Supplementary note: side-chain replacements in a minibinder against a Lactobacillaceae transcriptional regulator

The target is a helix-turn-helix transcriptional regulator from Lactobacillaceae, shown here as a sequence that may be one domain of the full protein.

Target sequence: MPNCTSATAQRCPATQLLQAISGKWKAVILYRFTQQSEWHFGALNASISPCPTRMLARQLAALCADGFIQKRILSNQPLATIYRLTARGETLVPVIQAIAATQESELNI

Starting minibinder sequence: GKKKKLSKKNRKNVKKLVKRIAKKLPGISKKARRQIARAFASFVKDNPDLFPALFSIFNVDDFDDDDDDDELDALIDEIEAE

Predicted complex (target, then binder):
């Protein structure tokens, strides 16, 4: 199974699939959280390049507002912020994984 | 009955979600569609207040088809019986 949590994650077929079906960044962001439960903002942004930094911040704020992820500030100088799935966000994991697994299964037929 | 059954509204919304995904994945297998439907139905059963968020995540709107799918209805019936 390809690893979609690294700097090469944009080339991941599951990432490309989720972008194509949703047309937005939220599904791709949630997929990253199924692969790694906590993300520093900079690492997450690098994993979904070319998502603009302002767009990522907007989408993370929306996902926080929906209760799927939560933000924790680790330090203020320099600013260090992490995000992680909430218990409610964990209930989305089977949904996202079912979609991502479909691509791999269908490609090998 | 039990909390296992989806409301009429939630059933329609689950069908919208599954049909949206299947429309974007031409050639999706029946097995894959079943797994996706199961995941959505289970999520909605436990989180019925989160449909607007799901629609936002998967870019579903009011124009997406939620009717006339006997196969999906049978699948949801199976999932509810589990």
């Amino acid at each position: 199974m390809p690893n979609c949590t690294s700097a090469t994650a944009q080339r991941c077929p599951a990432t490309q699939l989720l972008q194509a079906i949703s047309g937005k960044w939220k599904a791709v962001i949630l997929y990253r959280f199924t692969q790694q439960s906590e993300w520093h903002f900079g690492a997450l942004n690098a994993s979904i390049s070319p998502c603009p930094t302002r767009m990522l911040a907007r989408q993370l704020a929306a996902l926080c507002a929906d209760g799927f992820i939560q933000k924790r500030i680790l330090s203020n100088q320099p600013l260090a912020t992490i995000y992680r799935l909430t218990a409610r966000g964990e209930t989305l994991v089977p949904v996202i994984q079912a979609i991502a697994a479909t691509q791999e299964s269908e490609l090998n037929i | 009955g039990k909390k296992k059954k989806l409301s009429k509204k939630n059933r329609k919304n689950v069908k919208k979600l599954v049909k949206r995904i299947a429309k974007k994945l031409p050639g999706i297998s029946k097995k894959a569609r079943r797994q996706i439907a199961r995941a959505f139905a289970s999520f909605v059963k436990d989180n019925p207040d989160l449909f607007p968020a799901l629609f936002s995540i998967f870019n579903v709107d009011d124009f997406d088809d939620d009717d006339d799918d006997d196969e999906l209805d049978a699948l949801i019936d199976e999932i509810e019986a589990e």

No protein described here was made or tested; the structures and the effects on binding are all computer predictions.

Trial 1 makes the replacement glutamine 35 to arginine in the binder's second helix. The variant is predicted to bind better than the starting design, so it becomes the working design. Gln35 hardly meets the target, whereas Arg35 packs against target Ala98 and Ala101, hydrogen-bonds to Thr102 and to the backbone of Ala98, and forms a salt bridge with Glu106. A likely reason is that the longer, positively charged side chain suits a spot beside an acidic target residue.

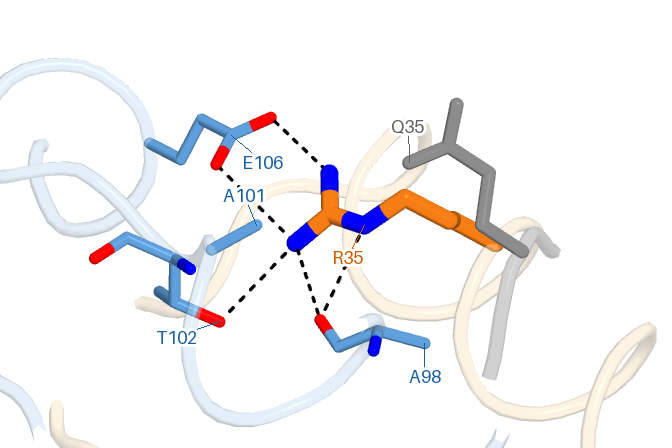
Glutamine 35 to arginine, with the old side chain in gray, the new one in orange and target residues Ala98, Ala101, Thr102 and Glu106 in blue. In every panel, a dashed line is a polar contact in that particular model; some don't hold up in repeat predictions, and the text doesn't count them.

Trial 2 tests isoleucine 36 to leucine, one residue further along the same helix. Computed binding goes down, and the working design stays as it was. Ile36 packs on target Ala98 and Ile99; Leu36 keeps Ile99 but loses Ala98. Arg35 next door also gives up its hydrogen bond to the backbone of Ala98. The two side chains are equally greasy and equal in size, so the difference probably lies in their shape.

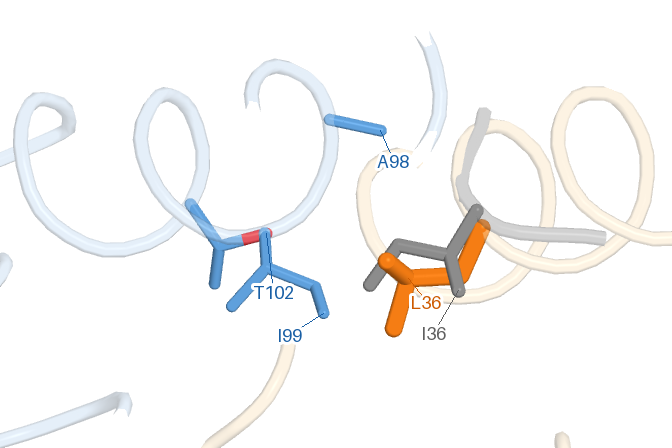
Isoleucine 36 to leucine, near target residues Ala98, Ile99 and Thr102.

Trial 3 puts a charge in the binder's first helix with isoleucine 21 to glutamate. The variant is predicted to bind far worse and is not kept. In the working design, binder Ile21 packs on the target's own Ile21, one greasy side chain against another. With Glu21 the prediction no longer settles on a trustworthy placement, so there are no new contacts to read. The probable cause is a negative charge set against a hydrophobic partner.

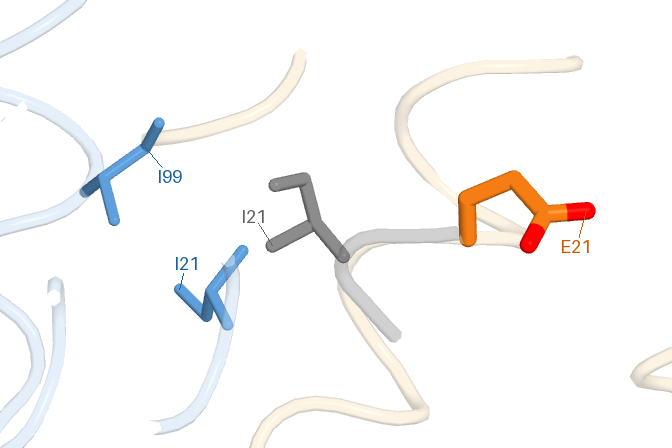
Isoleucine 21 to glutamate, with the variant laid onto the earlier design's pose, near target residues Ile21 and Ile99.

Trial 4 examines phenylalanine 58 to tyrosine in the third helix. This one is predicted to bind worse, and the working design does not change. Phe58 rests against target Val95, Ile96 and Ile99, while Tyr58 holds Val95 and Ile99 but not Ile96. Tyrosine is phenylalanine with a hydroxyl added, and that polar group may be unwelcome among such greasy neighbors.

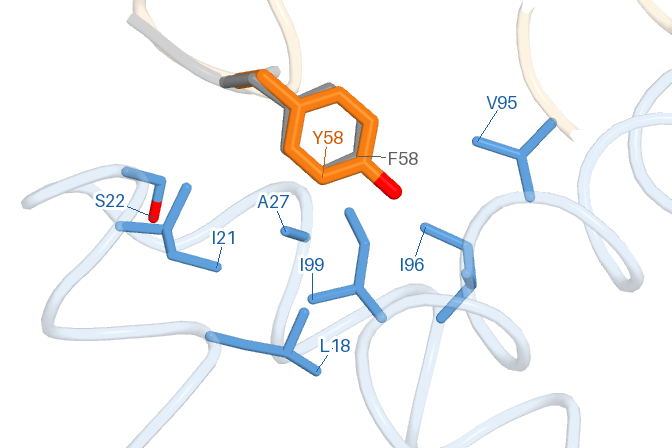
Phenylalanine 58 to tyrosine, near target residues Leu18, Ile21, Ser22, Ala27, Val95, Ile96 and Ile99.

Trial 5 turns to the first helix with arginine 20 to tyrosine. Computed binding stays about level, and the replacement is not adopted. Both Arg20 and Tyr20 make only marginal contact with target Ile21. Elsewhere, the backbone of binder Gly27 gains a hydrogen bond to Asn108 and Phe58 gains contact with Ala27. A side chain that does so little at the interface can plausibly be exchanged at little cost.

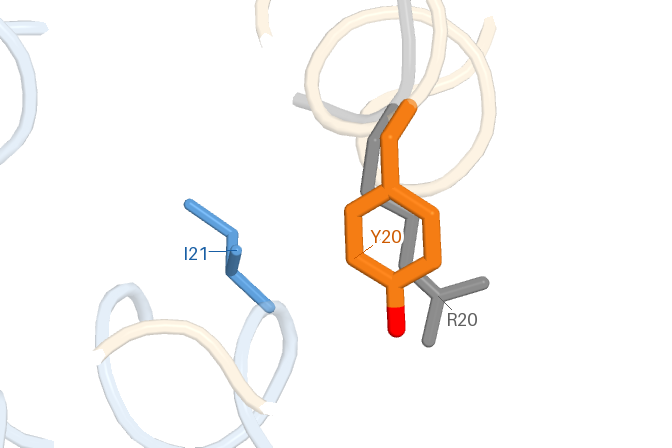
Arginine 20 to tyrosine, near target residue Ile21.

Trial 6 pairs two replacements in the second helix, alanine 32 to isoleucine and isoleucine 36 to valine. Together they are predicted to bind worse, so the working design is retained. Ile32 keeps the Glu106 contact of Ala32 and adds Thr102. Val36, however, keeps Ile99 and loses Ala98, the same contact that leucine loses at this position. Binder Ser29 also lets go of Glu106, and Phe58 of Ile96. The shorter valine may fill its place less well, but the pair cannot show which replacement does the harm.

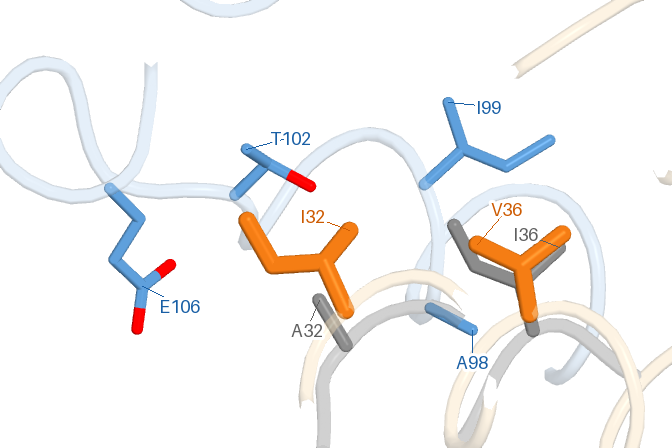
Alanine 32 to isoleucine and isoleucine 36 to valine, near target residues Ala98, Ile99, Thr102 and Glu106.

Trial 7 changes the loop after the third helix, asparagine 59 to aspartate. The variant comes out about equal in predicted binding, and the working design stands. Asn59 hydrogen-bonds to the backbone of target Ser22 and packs on Ser22 and Lys24; Asp59 merely grazes Ile21 and Gly23. Meanwhile the backbone of binder Ile57 picks up a hydrogen bond to Ser22, and its side chain reaches Phe68. Those gains may offset what position 59 loses.

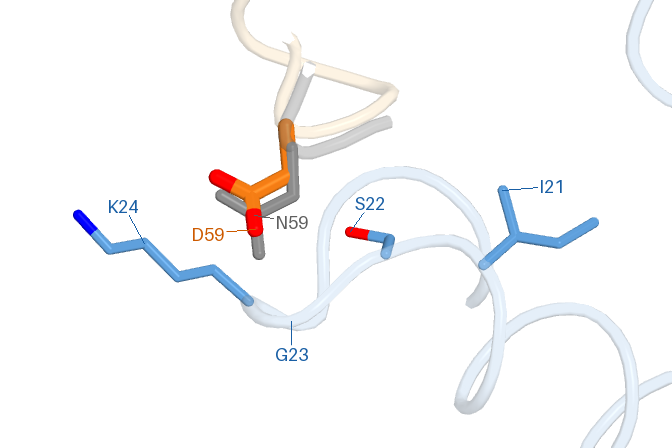
Asparagine 59 to aspartate, near target residues Ile21, Ser22, Gly23 and Lys24.

Trial 8 replaces a small polar residue in the third helix, serine 56 to asparagine. It leaves computed binding about the same, and the change is not carried forward. Ser56 hydrogen-bonds to target Lys26, and so does Asn56. Arg35 loses its packing on Ala98, with no visible penalty. Both side chains are polar and uncharged, which probably explains why one stands in for the other.

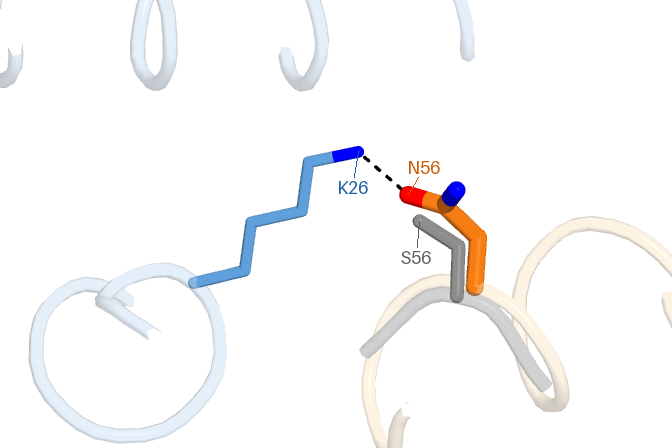
Serine 56 to asparagine, near target residue Lys26.

Trial 9 returns to the second helix with isoleucine 36 to aspartate. Computed binding goes down steeply, and the working design is unchanged. Ile36 sits against target Ala98 and Ile99; for Asp36 the model offers no placement it can stand behind. A short, negatively charged side chain has little to offer two nonpolar residues, which is the likely trouble.

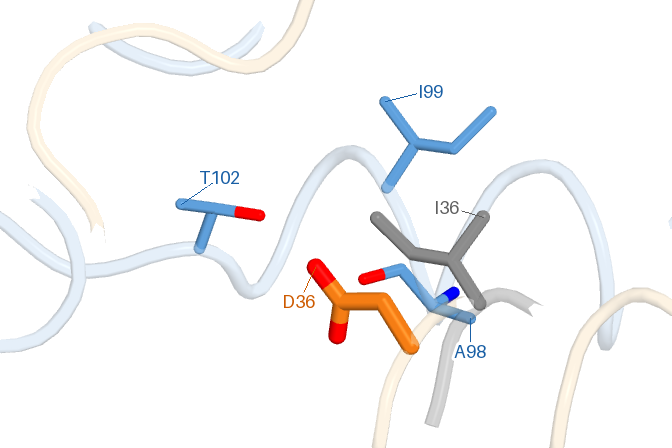
Isoleucine 36 to aspartate, with the variant laid onto the earlier design's pose, near target residues Ala98, Ile99 and Thr102.

Trial 10 combines lysine 24 to histidine, in the first helix, with phenylalanine 43 to leucine, in the second. The pair is predicted to bind better and becomes the new working design. His24 keeps the contact of Lys24 with target Ile21. Leu43 holds Thr91 and Val95 but drops the Leu92 contact of Phe43. Elsewhere, binder Ile21 gains Ile99, Phe58 gains target Ile21, and Asp49 forms a salt bridge with Arg88, while Asn59 loses its hold on Ser22. The contacts do not reveal which replacement helps, or whether both do.

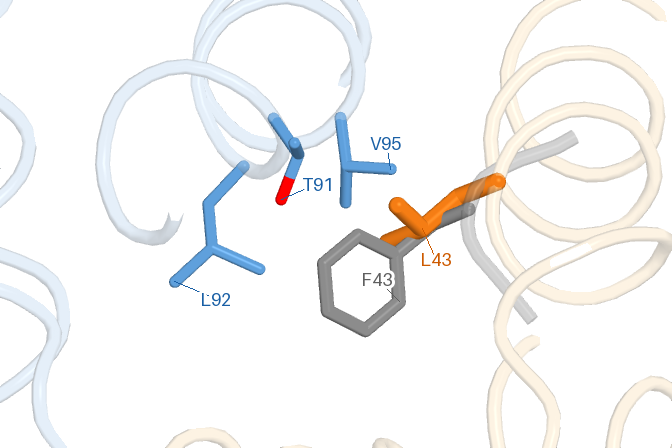
Phenylalanine 43 to leucine, near target residues Thr91, Leu92 and Val95.

Trial 11 enlarges a small residue in the second helix, alanine 39 to histidine. The result is predicted to bind worse, and the working design remains. Ala39 touches only target Val95, whereas His39 touches Pro94, Val95 and Ala98. Contact at the site therefore grows while the prediction falls. Arg35, Leu43 and Phe58 each lose a contact, so the bulkier, more polar side chain may be disturbing its neighbors.

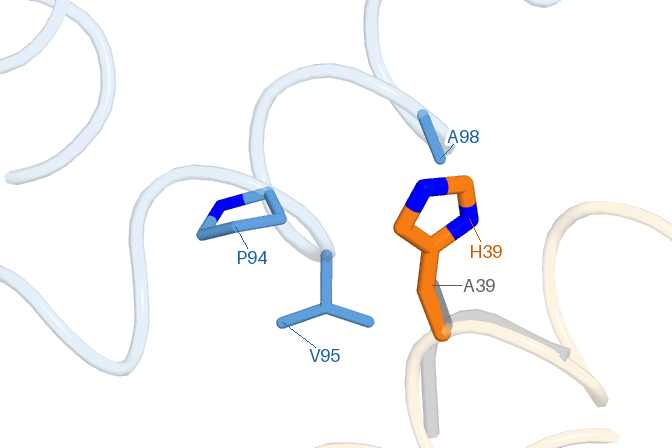
Alanine 39 to histidine, near target residues Pro94, Val95 and Ala98.

Trial 12 joins isoleucine 21 to tyrosine with asparagine 59 to valine. Computed binding drops a long way, and neither replacement is kept. Tyr21 still packs on target Ile21 and Ile99, as Ile21 does. Val59 has no lasting contact, where Asn59 packs on Gly23, and Phe58 loses target Ile21. These small losses do not account for so large a fall, and the pair leaves open which replacement is to blame.

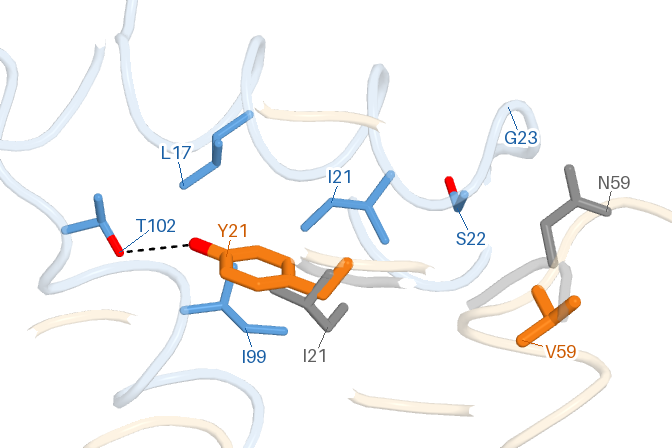
Isoleucine 21 to tyrosine and asparagine 59 to valine, near target residues Leu17, Ile21, Ser22, Gly23, Ile99 and Thr102.

Trial 13 brings together leucine 25 to lysine, in the loop after the first helix, and phenylalanine 40 to tyrosine, in the second helix. The variant is predicted to bind far worse, and the working design holds. Lys25 still touches target Leu17 and Tyr40 still touches Val95, just as the residues they replace do. Each replacement brings polarity to a nonpolar contact, a plausible source of the loss, though their shares cannot be separated.

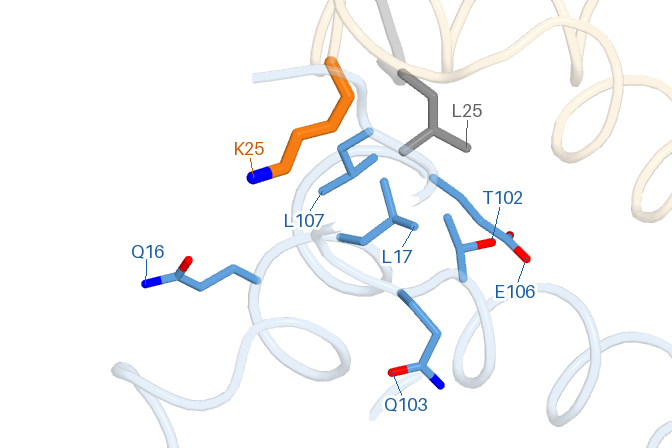
Leucine 25 to lysine, near target residues Gln16, Leu17, Thr102, Gln103, Glu106 and Leu107.

Trial 14 swaps a charge for an aromatic ring in the third helix, aspartate 49 to tyrosine. Predicted binding is about unchanged, and the working design is left alone. Asp49 forms a salt bridge with target Arg88, while Tyr49 packs on that same arginine. An aromatic ring can sit well against arginine, which may make up for the lost charge pairing.

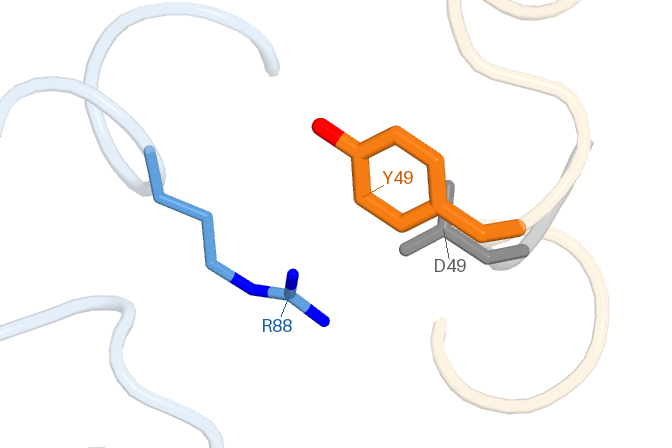
Aspartate 49 to tyrosine, near target residue Arg88.

Trial 15 alters two neighbors in the third helix, isoleucine 57 to valine and phenylalanine 58 to methionine. Computed binding goes down by a wide margin, and the working design persists. Val57 keeps target Ala27 and Leu30, gains Phe68 and loses Lys26. Met58 keeps Ile21 and Ile99 but loses Val95 and Ile96. Giving up the aromatic ring may matter most, yet the paired change cannot prove it.

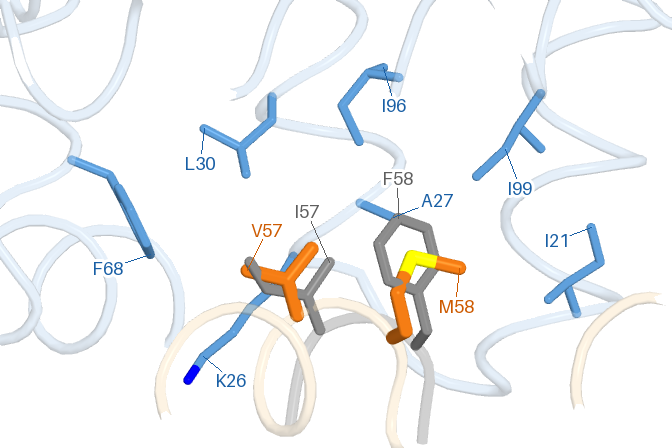
Isoleucine 57 to valine and phenylalanine 58 to methionine, near target residues Ile21, Lys26, Ala27, Leu30, Phe68, Ile96 and Ile99.

Trial 16 revisits the loop after the first helix with leucine 25 to valine. The variant is predicted to bind better and is carried forward. Leu25 packs on target Leu17; Val25 does so too and adds Thr102. Arg20 now packs on target Ile21 and hydrogen-bonds to its backbone, while Arg35 loses its hydrogen bonds to Thr102 and the backbone of Ala98. The smaller side chain, still nonpolar, perhaps fits this spot more comfortably.

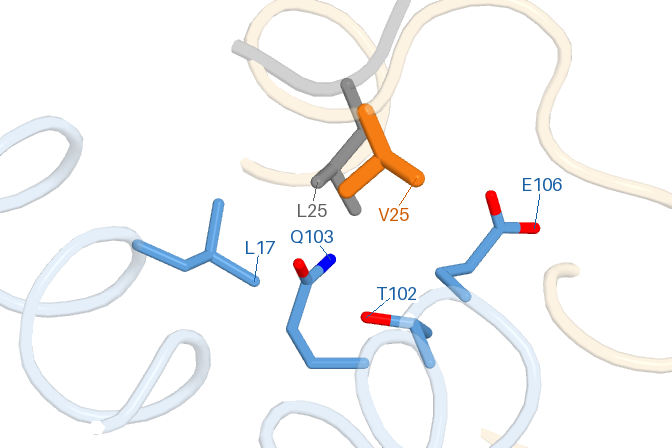
Leucine 25 to valine, near target residues Leu17, Thr102, Gln103 and Glu106.

The best design overall is the one that emerges from trial 16. It carries arginine 35, histidine 24, leucine 43 and valine 25, and is predicted to bind far better than the starting design.

Final minibinder sequence: GKKKKLSKKNRKNVKKLVKRIAKHVPGISKKARRRIARAFASLVKDNPDLFPALFSIFNVDDFDDDDDDDELDALIDEIEAE

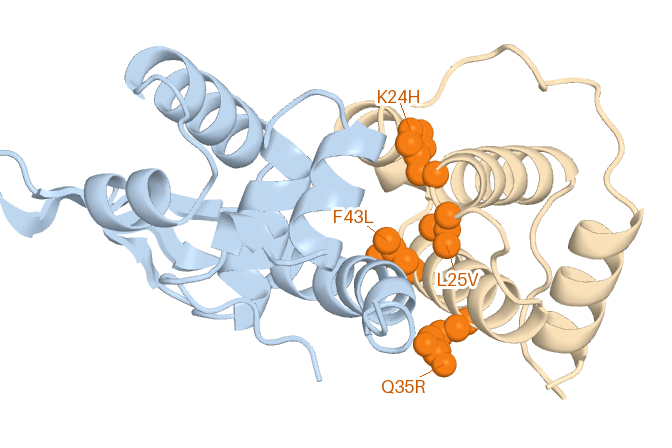
The whole final complex, with the target in pale blue, the binder in pale orange and the side chains that differ from the start as orange spheres.

Taken together, the predictions favor a binder that presents a greasy face to target Ile21, Val95, Ile96, Ala98 and Ile99. Binder Ile21, Ile36 and Phe58 carry much of it. Position 36 favors isoleucine: leucine alone is worse, aspartate far worse, and valine worse in company with another change. Position 21 does not tolerate glutamate, and tyrosine fails there too, though only in a pair. Position 58 favors phenylalanine over tyrosine, with methionine doubtful because it was tried alongside a change at 57. Position 39 is better small, as alanine, than as histidine.

Near target Leu17 and Thr102, position 25 favors a compact nonpolar side chain such as valine; lysine there belongs to a pair that fares badly. Leucine at 43 and histidine at 24 arrive together in a better design, so their separate worth is unknown. Polar and charged groups belong around the rim. Arginine at 35 is favored near Ala98 and Glu106, even though its exact contacts shift between models. Serine or asparagine at 56 serves Lys26, and aspartate or tyrosine at 49 serves Arg88. What the predictions warn against most clearly is an acidic side chain at position 21 or 36, within the greasy face.